# Changing a minibinder against Bacteroides alpha-1,3-galactosidase B

The target was alpha-1,3-galactosidase B from Bacteroides, possibly just one domain of it.

Target sequence: MNDQEAFGIENLTWTPEVYFAYNTIRNNRARGSLFSTPRKTVVEHNLFDHTSGTAILLCGDCNGWYETGSCREVIIRHNRFVNALTNMFQFTNAVISIYPEIPDLAHQVKYFHGGKPGAIQITDNEFETFDLPILYAKSVDGLVFKRNRIHTNTDYKPFHWNQNCFLLEKVNRVEIAE

Starting binder: SISNLDVQQIARDFANLTDDGEPKVRDEIMEDDRGRRHTVRFEKYRVGNEIHVKLIIDGRSILFIFDED

Backbone model:
């Protein structure tokens, strides 16, 4: 099994749904996983352990049109994230990053990801981390982060570029709760 | 732990306050839907055409970045 940066890509743009479960992603060089499909994506019961970059990237490609790679329904639940961000390799620098490739965000009429309440749900996960943010979200409509456990540690020295637990840029219908 | 406050509405309300161009800092006690009280600090400032609203709730920070238009 290859642990390449593009793990899971083969199912993102063609299949109707993505189910990514019961995997261990450990000590990879870059991002733990990447998803960019408008179809339902479920990420559950995984261990992301010492991914050097973001553990999960929801990334869209806007070089064509707004619909390309937009994530419309994503459920991330019952995962354990341990010490992601061990290296400043990529500019998407949170444990979970929702980061569309949009060259001209100022002319974005609508939000790139989501489109309904609870479109992207991050629930019932456990985070053990030496650094922040836990979640970076850019251009999302419908975001839920709740019933997650966040534990900080001092296993590594944190980077200076961001001290916010959540960094939310151009977002709507956001719920962050216990 | 993050509270059960409506953080998006709080951030939008603070973003819409009258703005004299200077950073604003406020501390408030807010009650959530379960009757629990939380210390909420917000900081509002501008960066170009962006309005930055940072909420610090129970020691955890949430930064919202809104477009001014």
């Amino acid at each position: 099994m290859n642990d390449q940066e593009a793990f899971g890509i083969e199912n993102l743009t063609w299949t109707p749904e993505v189910y990514f479960a019961y995997n261990t992603i450990r000590n990879n060089r870059a991002r733990g996983s990447l998803f960019s499909t408008p179809r339902k994506t479920v990420v559950e019961h995984n261990l992301f352990d010492h991914t050097s970059g973001t553990a999960i990237l929801l990334c869209g490609d806007c070089n064509g049109w707004y619909e390309t790679g937009s994530c419309r329904e994503v459920i991330i639940r019952h995962n354990r994230f341990v010490n992601a961000l061990t290296n400043m390799f990529q500019f998407t620098n949170a444990v979970i990053s929702i980061y569309p490739e949009i060259p001209d965000l100022a002319h974005q009429v609508k939000y790139f990801h989501g489109g309904k309440p609870g479109a992207i749900q991050i629930t019932d996960n456990e985070f053990e981390t030496f650094d922040l943010p836990i979640l970076y979200a850019k251009s999302v409509d419908g975001l839920v982060f709740k019933r997650n456990r966040i534990h900080t540690n001092t296993d590594y020295k944190p980077f200076h570029w961001n001290q916010n637990c959540f960094l939310l840029e151009k977002v709507n219908r956001v719920e962050i709760a216990e | 732990s993050i509270s059960n406050l409506d953080v998006q509405q709080i951030a939008r309300d603070f973003a819409n306050l009258t703005d004299d161009g200077e950073p604003k800092v406020r501390d408030e006690i807010m009650e959530d839907d379960r009757g629990r009280r939380h210390t909420v600090r917000f900081e509002k400032y501008r960066v170009g055409n962006e309005i930055h609203v940072k909420l610090i709730i129970d020691g955890r920070s949430i930064l919202f970045i809104f477009d001014e238009d």

All structures and binding outcomes below came from computation, and none was measured.

## V7→I and D67→N

Against the starting binder, the first reference, V7→I with D67→N likely disfavored complex formation. In binder helix 1, the larger I7 rested on target I176, which valine had only grazed. In strand 4, neutral N67 gave up aspartate's salt bridge to target K170 and lay against target A106. Hydrogen bonds from binder R12 to target N172 and from the binder I65 backbone to K170 also disappeared. Losing the charge pair was a plausible cause, but neither change was tested alone.

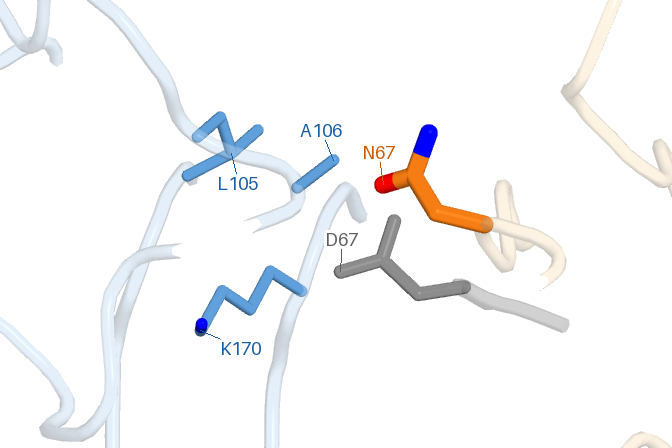
D67→N near target L105, A106 and K170, with the old side chain gray, the new one orange and target residues blue. Each close-up shows one of several predicted models, with close polar atoms joined by dashes; the text counts only contacts that most of the models share.

## Q8→E

Adding Q8→E was predicted to make binding tighter. From helix 1, glutamine had hydrogen-bonded to the backbone of target V171, R173 and V174. Glutamate lost the V171 bond, kept the others, and added contact with R173 to that with N172 and V174. A carboxylate accepts hydrogen bonds well and may have suited this spot beside an arginine, although no salt bridge appeared. This mutant became the reference.

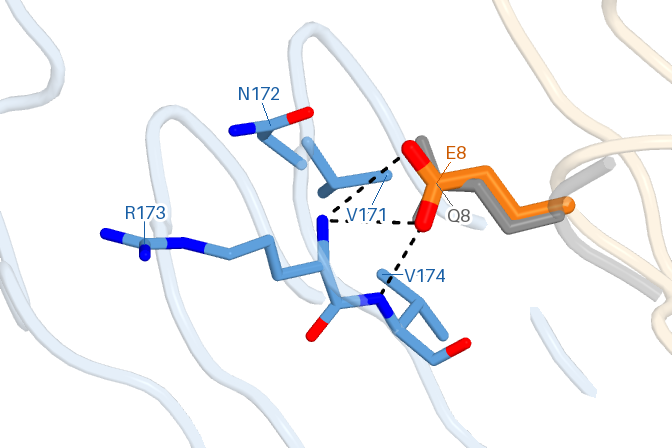
Q8→E with target V171, N172, R173 and V174.

## I2→L

Predicted binding after I2→L was about the same. Isoleucine, in the binder's N-terminal loop, had no consistent target contact, and leucine only brushed target A177 and E178. Binder I62 also picked up contact with target L168. These small additions apparently counted for little, and the change was not kept.

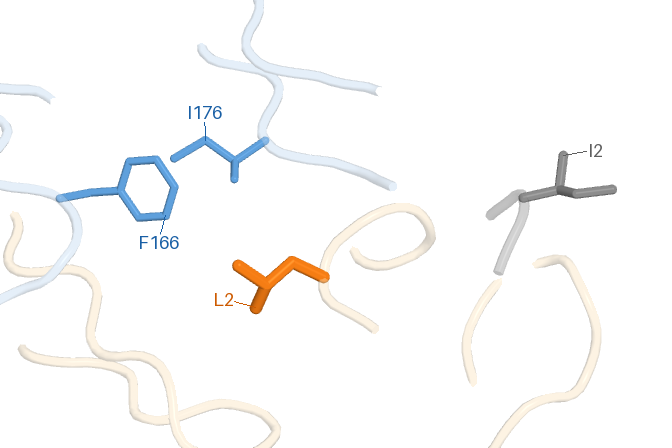
I2→L near target F166 and I176, with the old binder superimposed on the new pose.

## E8→F and L63→I

Together, E8→F and L63→I likely disfavored complex formation severely, and the complex could not be modelled reliably. Phenylalanine could not supply the side-chain hydrogen bonds that E8 had made to the target backbone. L63, in strand 4, had touched target N164 and L167 while pairing its backbone with F166 and L168, and isoleucine's branch near the backbone might have fitted poorly there. Either change could have been responsible.

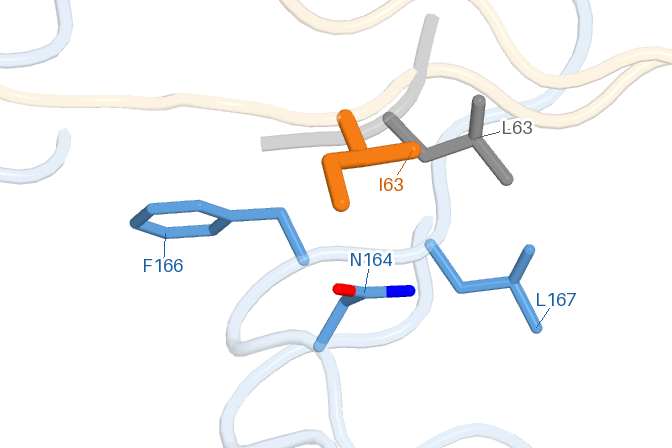
L63→I with target N164, F166 and L167.

## H52→Y

Adding H52→Y made no real difference to predicted binding. Neither aromatic side chain at this strand 3 position engaged the target consistently, which probably explained the tolerance. Contact between binder I62 and target L168 appeared again without evident benefit, and the reference stood.

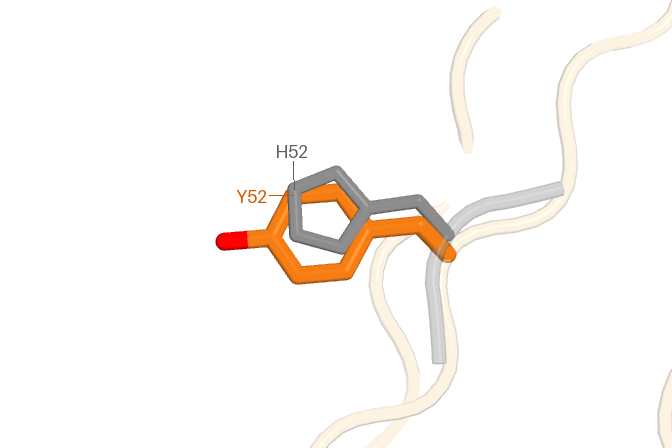
H52→Y, with no target residue near enough to draw.

## I65→P

Predicted binding after I65→P was much weaker, with no trustworthy bound arrangement. I65 had rested against target E169 and made backbone hydrogen bonds with L168 and K170, helping binder strand 4 pair with a target strand. Proline lacks the amide hydrogen and restricts backbone geometry, so it probably disrupted that pairing.

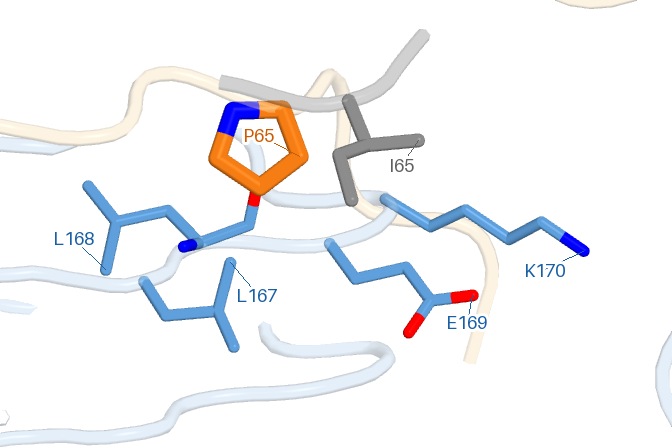
I65→P beside target L167, L168, E169 and K170, with the mutant superimposed on the earlier pose.

## I2→L and R60→M

Combining I2→L with R60→M likely favored complex formation. In strand 4, arginine had touched target I150 and hydrogen-bonded to its backbone, whereas methionine settled against target C165 and F166. L2 now nestled among target F145, F166, I176 and A177, and binder S3 gained a backbone hydrogen bond with target E178.

Since I2→L alone had been neutral, the gain needed R60→M, either by itself or in partnership. Replacing a charged side chain with a flexible nonpolar one may have let both residues cover the hydrophobic patch around F166. The double mutant became the reference.

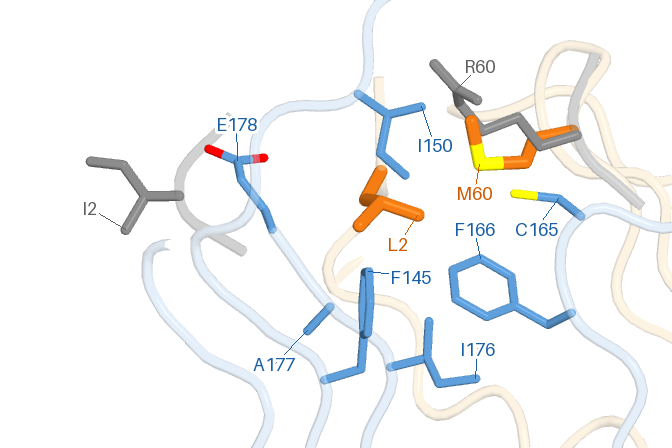
I2→L and R60→M with target F145, I150, C165, F166, I176, A177 and E178, the old binder superimposed on the new pose.

## R12→I and S61→A

Adding R12→I and S61→A was predicted to weaken binding greatly, and no dependable complex emerged. R12 had reached from helix 1 to hydrogen-bond with target N172 and the V171 backbone. S61, in strand 4, had bonded to target N164 and the C165 backbone, besides taking part in strand pairing. Both replacements removed side-chain hydrogen bonding, and their effects could not be separated.

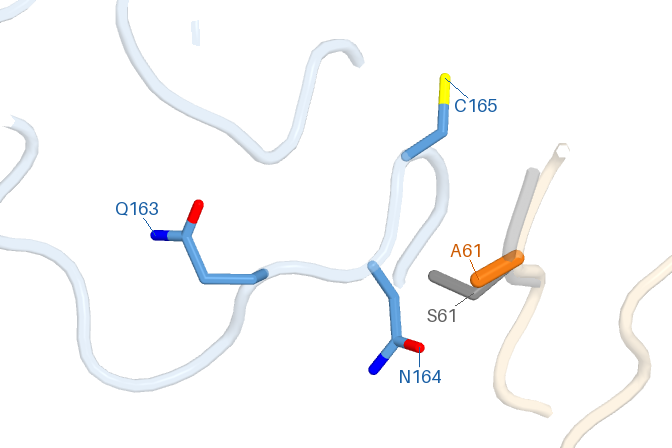
S61→A with target Q163, N164 and C165.

## F64→H

Predicted binding after F64→H was far weaker, and the binder could not be placed with confidence. F64 had extended from strand 4 onto target L168 and V171. Histidine's smaller, polar ring was probably a poor partner for those aliphatic side chains.

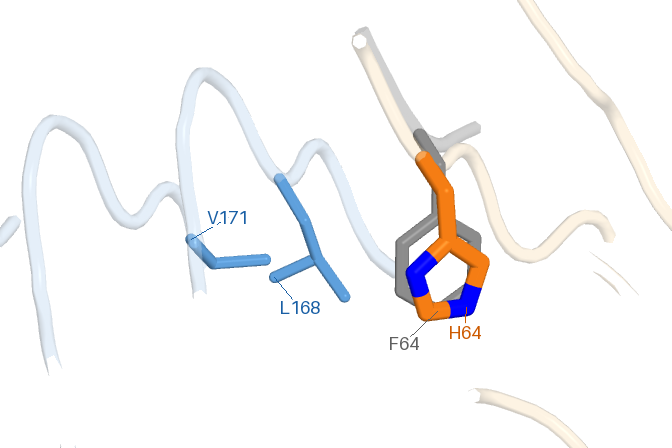
F64→H beside target L168 and V171, with the mutant superimposed on the earlier pose.

## K54→S

K54→S likely disfavored complex formation. Both lysine and serine at this strand 3 position only skimmed target N164, so the direct contact explained little. Elsewhere, binder S61 lost its hydrogen bond to N164, L2 left target F145, and S3 lost its backbone bond with target E178. New contacts from binder S1 to E178 and V7 to target I176 apparently did not compensate. Lysine may have helped indirectly, and it stayed.

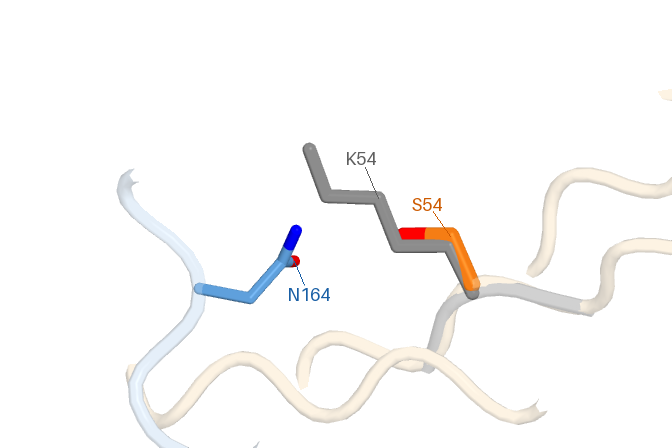
K54→S beside target N164.

## N4→R

Adding N4→R was expected to make binding weaker. Asparagine, in the N-terminal loop, had hydrogen-bonded to the backbone of target E178. Arginine made only glancing contact and formed no salt bridge, despite the opposite charges. Binder S3 also lost its backbone bond to E178, and E8 its side-chain contact with target R173. The longer residue may have unsettled the loop.

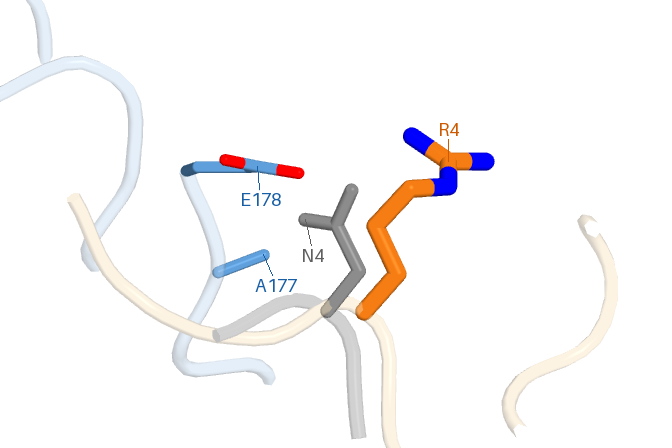
N4→R with target A177 and E178.

## R36→K

Predicted binding after R36→K was essentially unchanged. Arginine in strand 2 had formed a salt bridge with target E178, while lysine made no lasting contact. Binder N4 gained a hydrogen bond to E178, so the bridge was perhaps dispensable or its loss was offset. The reference kept arginine.

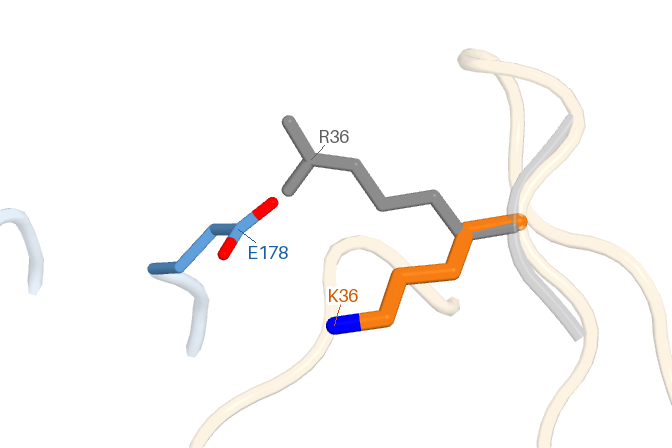
R36→K near target E178.

## F42→Q

F42→Q likely favored complex formation. Neither residue at this strand 2 position had persistent contact with the target. Binder N4 gained a hydrogen bond to target E178, and binder D32 came near that same negative charge. The N4 bond had also appeared with the neutral R36→K, so the contacts did not explain the gain, though an effect on the binder's own fold was possible. This mutant became the reference.

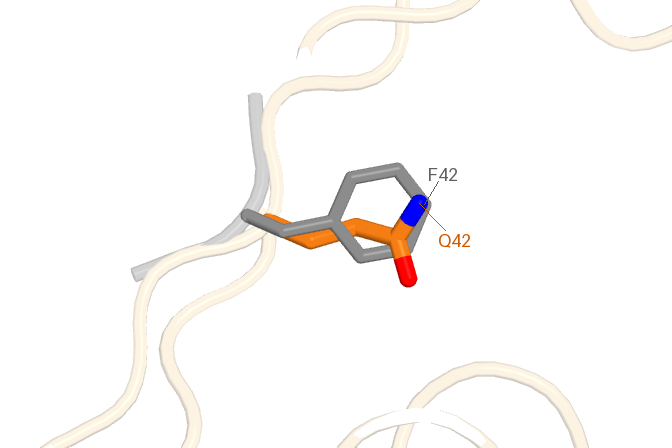
F42→Q, with no target residue close enough to be shown.

## I65→H

Adding I65→H was predicted to weaken binding. Histidine preserved the backbone bonds to target L168 and K170 and the contact with E169, and it also reached L167. Binder E50 no longer sat near the similarly charged E169. None of this explained the decline, but isoleucine's strong preference for strand geometry may have mattered, so far as it steadied the pairing. I65 was retained.

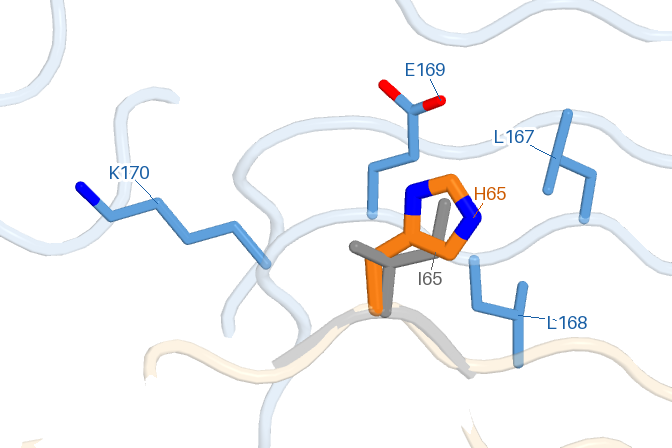
I65→H with target L167, L168, E169 and K170.

## I62→L and I65→Y

Predicted binding after I62→L with I65→Y was much weaker, and no reliable complex was obtained. I62 had lain against target F166 and I176, while I65 had touched E169 and paired with the target backbone. Leucine's different branching or tyrosine's bulk could have disturbed the fit of strand 4, but the blame could not be assigned.

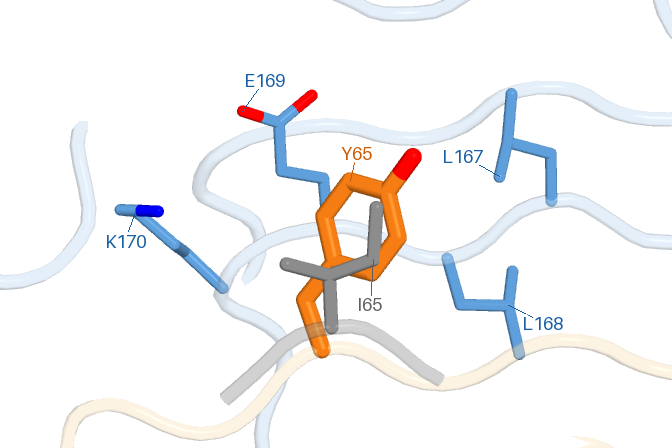
I65→Y beside target L167, L168, E169 and K170, with the mutant superimposed on the earlier pose.

## E8→T and I65→E

E8→T with I65→E likely disfavored complex formation strongly. The shorter T8 kept the hydrogen bond to the target V174 backbone but lost the one to R173, along with glutamate's close fit against N172 and V174. E65 touched target L167 and E169, put negative charge beside the latter, and lost the backbone bond to K170. Binder S3 and N4 also let go of target E178, although V7 gained contact with V174. Both shorter reach and charge repulsion could have contributed.

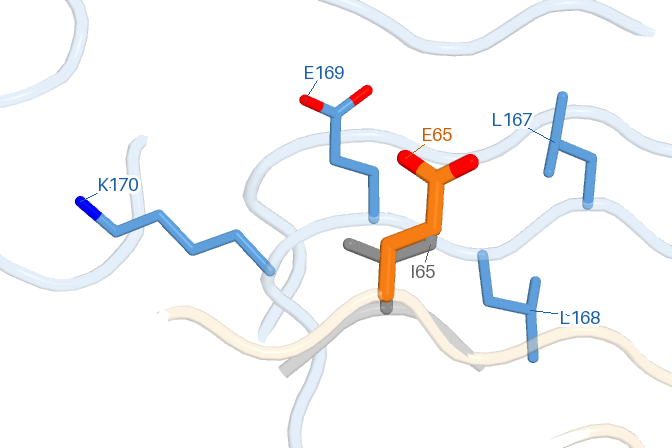
I65→E with target L167, L168, E169 and K170.

## E50→Q

Adding E50→Q left predicted binding about where it was. Glutamate in strand 3 had sat near the negative charge of target E169, and neutral glutamine only grazed that residue. The repulsion had probably been mild, and the change was not carried forward.

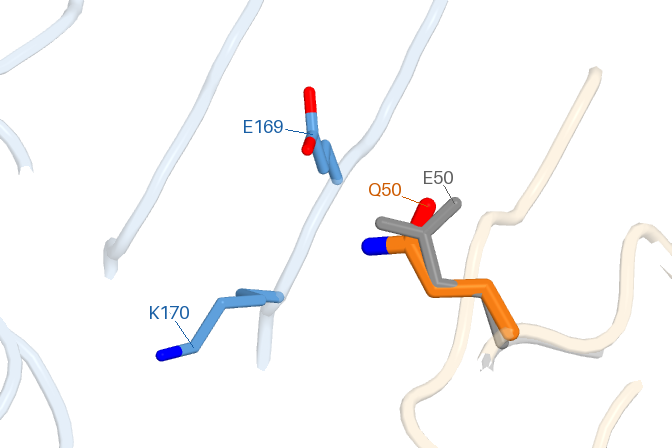
E50→Q near target E169 and K170.

## M60→A and F64→Y

Predicted binding after M60→A with F64→Y was far weaker, with no credible placement of the binder. Alanine lacked methionine's reach toward target C165 and F166, and tyrosine added a hydroxyl to the ring that had covered target L168 and V171. The latter fitted the idea that position 64 disliked polarity, but either change could have caused the drop.

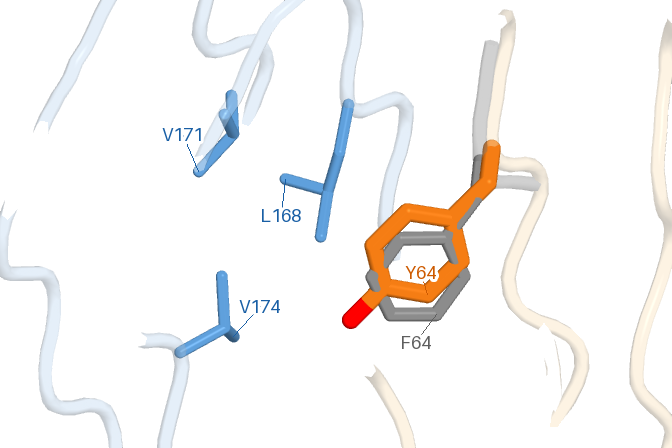
F64→Y with target L168, V171 and V174.

## What this target wants from a binder

The best design carried I2→L, Q8→E, F42→Q and R60→M. It had a confidently modelled interface and was predicted to bind much better than the start.

Final binder: SLSNLDVEQIARDFANLTDDGEPKVRDEIMEDDRGRRHTVRQEKYRVGNEIHVKLIIDGMSILFIFDED

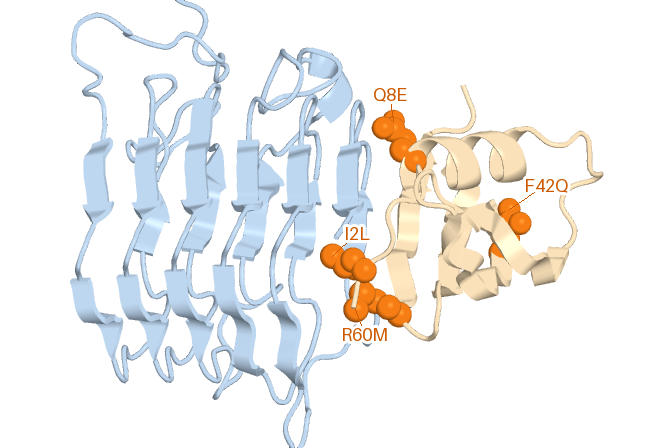
The final complex, with the target pale blue, the binder pale orange and side chains that differ from the start as orange spheres.

The predictions favored a binder strand, residues 61 to 65, paired backbone to backbone with the target from C165 to K170. They also favored nonpolar cover beside it: binder L2, M60 and I62 around target F166, and F64 on target L168 and V171. Single changes supported phenylalanine over histidine at 64 and isoleucine over histidine or proline at 65. Support for S61, I62 and L63 was less direct, since each was changed only in a pair.

Around that strand, the models favored well-placed polar groups: binder E8 reaching the backbone of target R173 and V174, and N4 beside target E178. Binder R12 bonding to the target V171 backbone and D67 pairing with target K170 looked worth keeping, though neither was tested alone. K54 and Q42 were preferred despite little or no direct contact, while binder positions 36, 50 and 52 tolerated the replacements tried.

The predictions argued against proline in the paired strand, a polar ring at 64, arginine at 4 and, less certainly, an acid at 65. They also cautioned against judging by charge alone, since neither losing a salt bridge to target E178 nor removing a repulsion near target E169 noticeably changed predicted binding.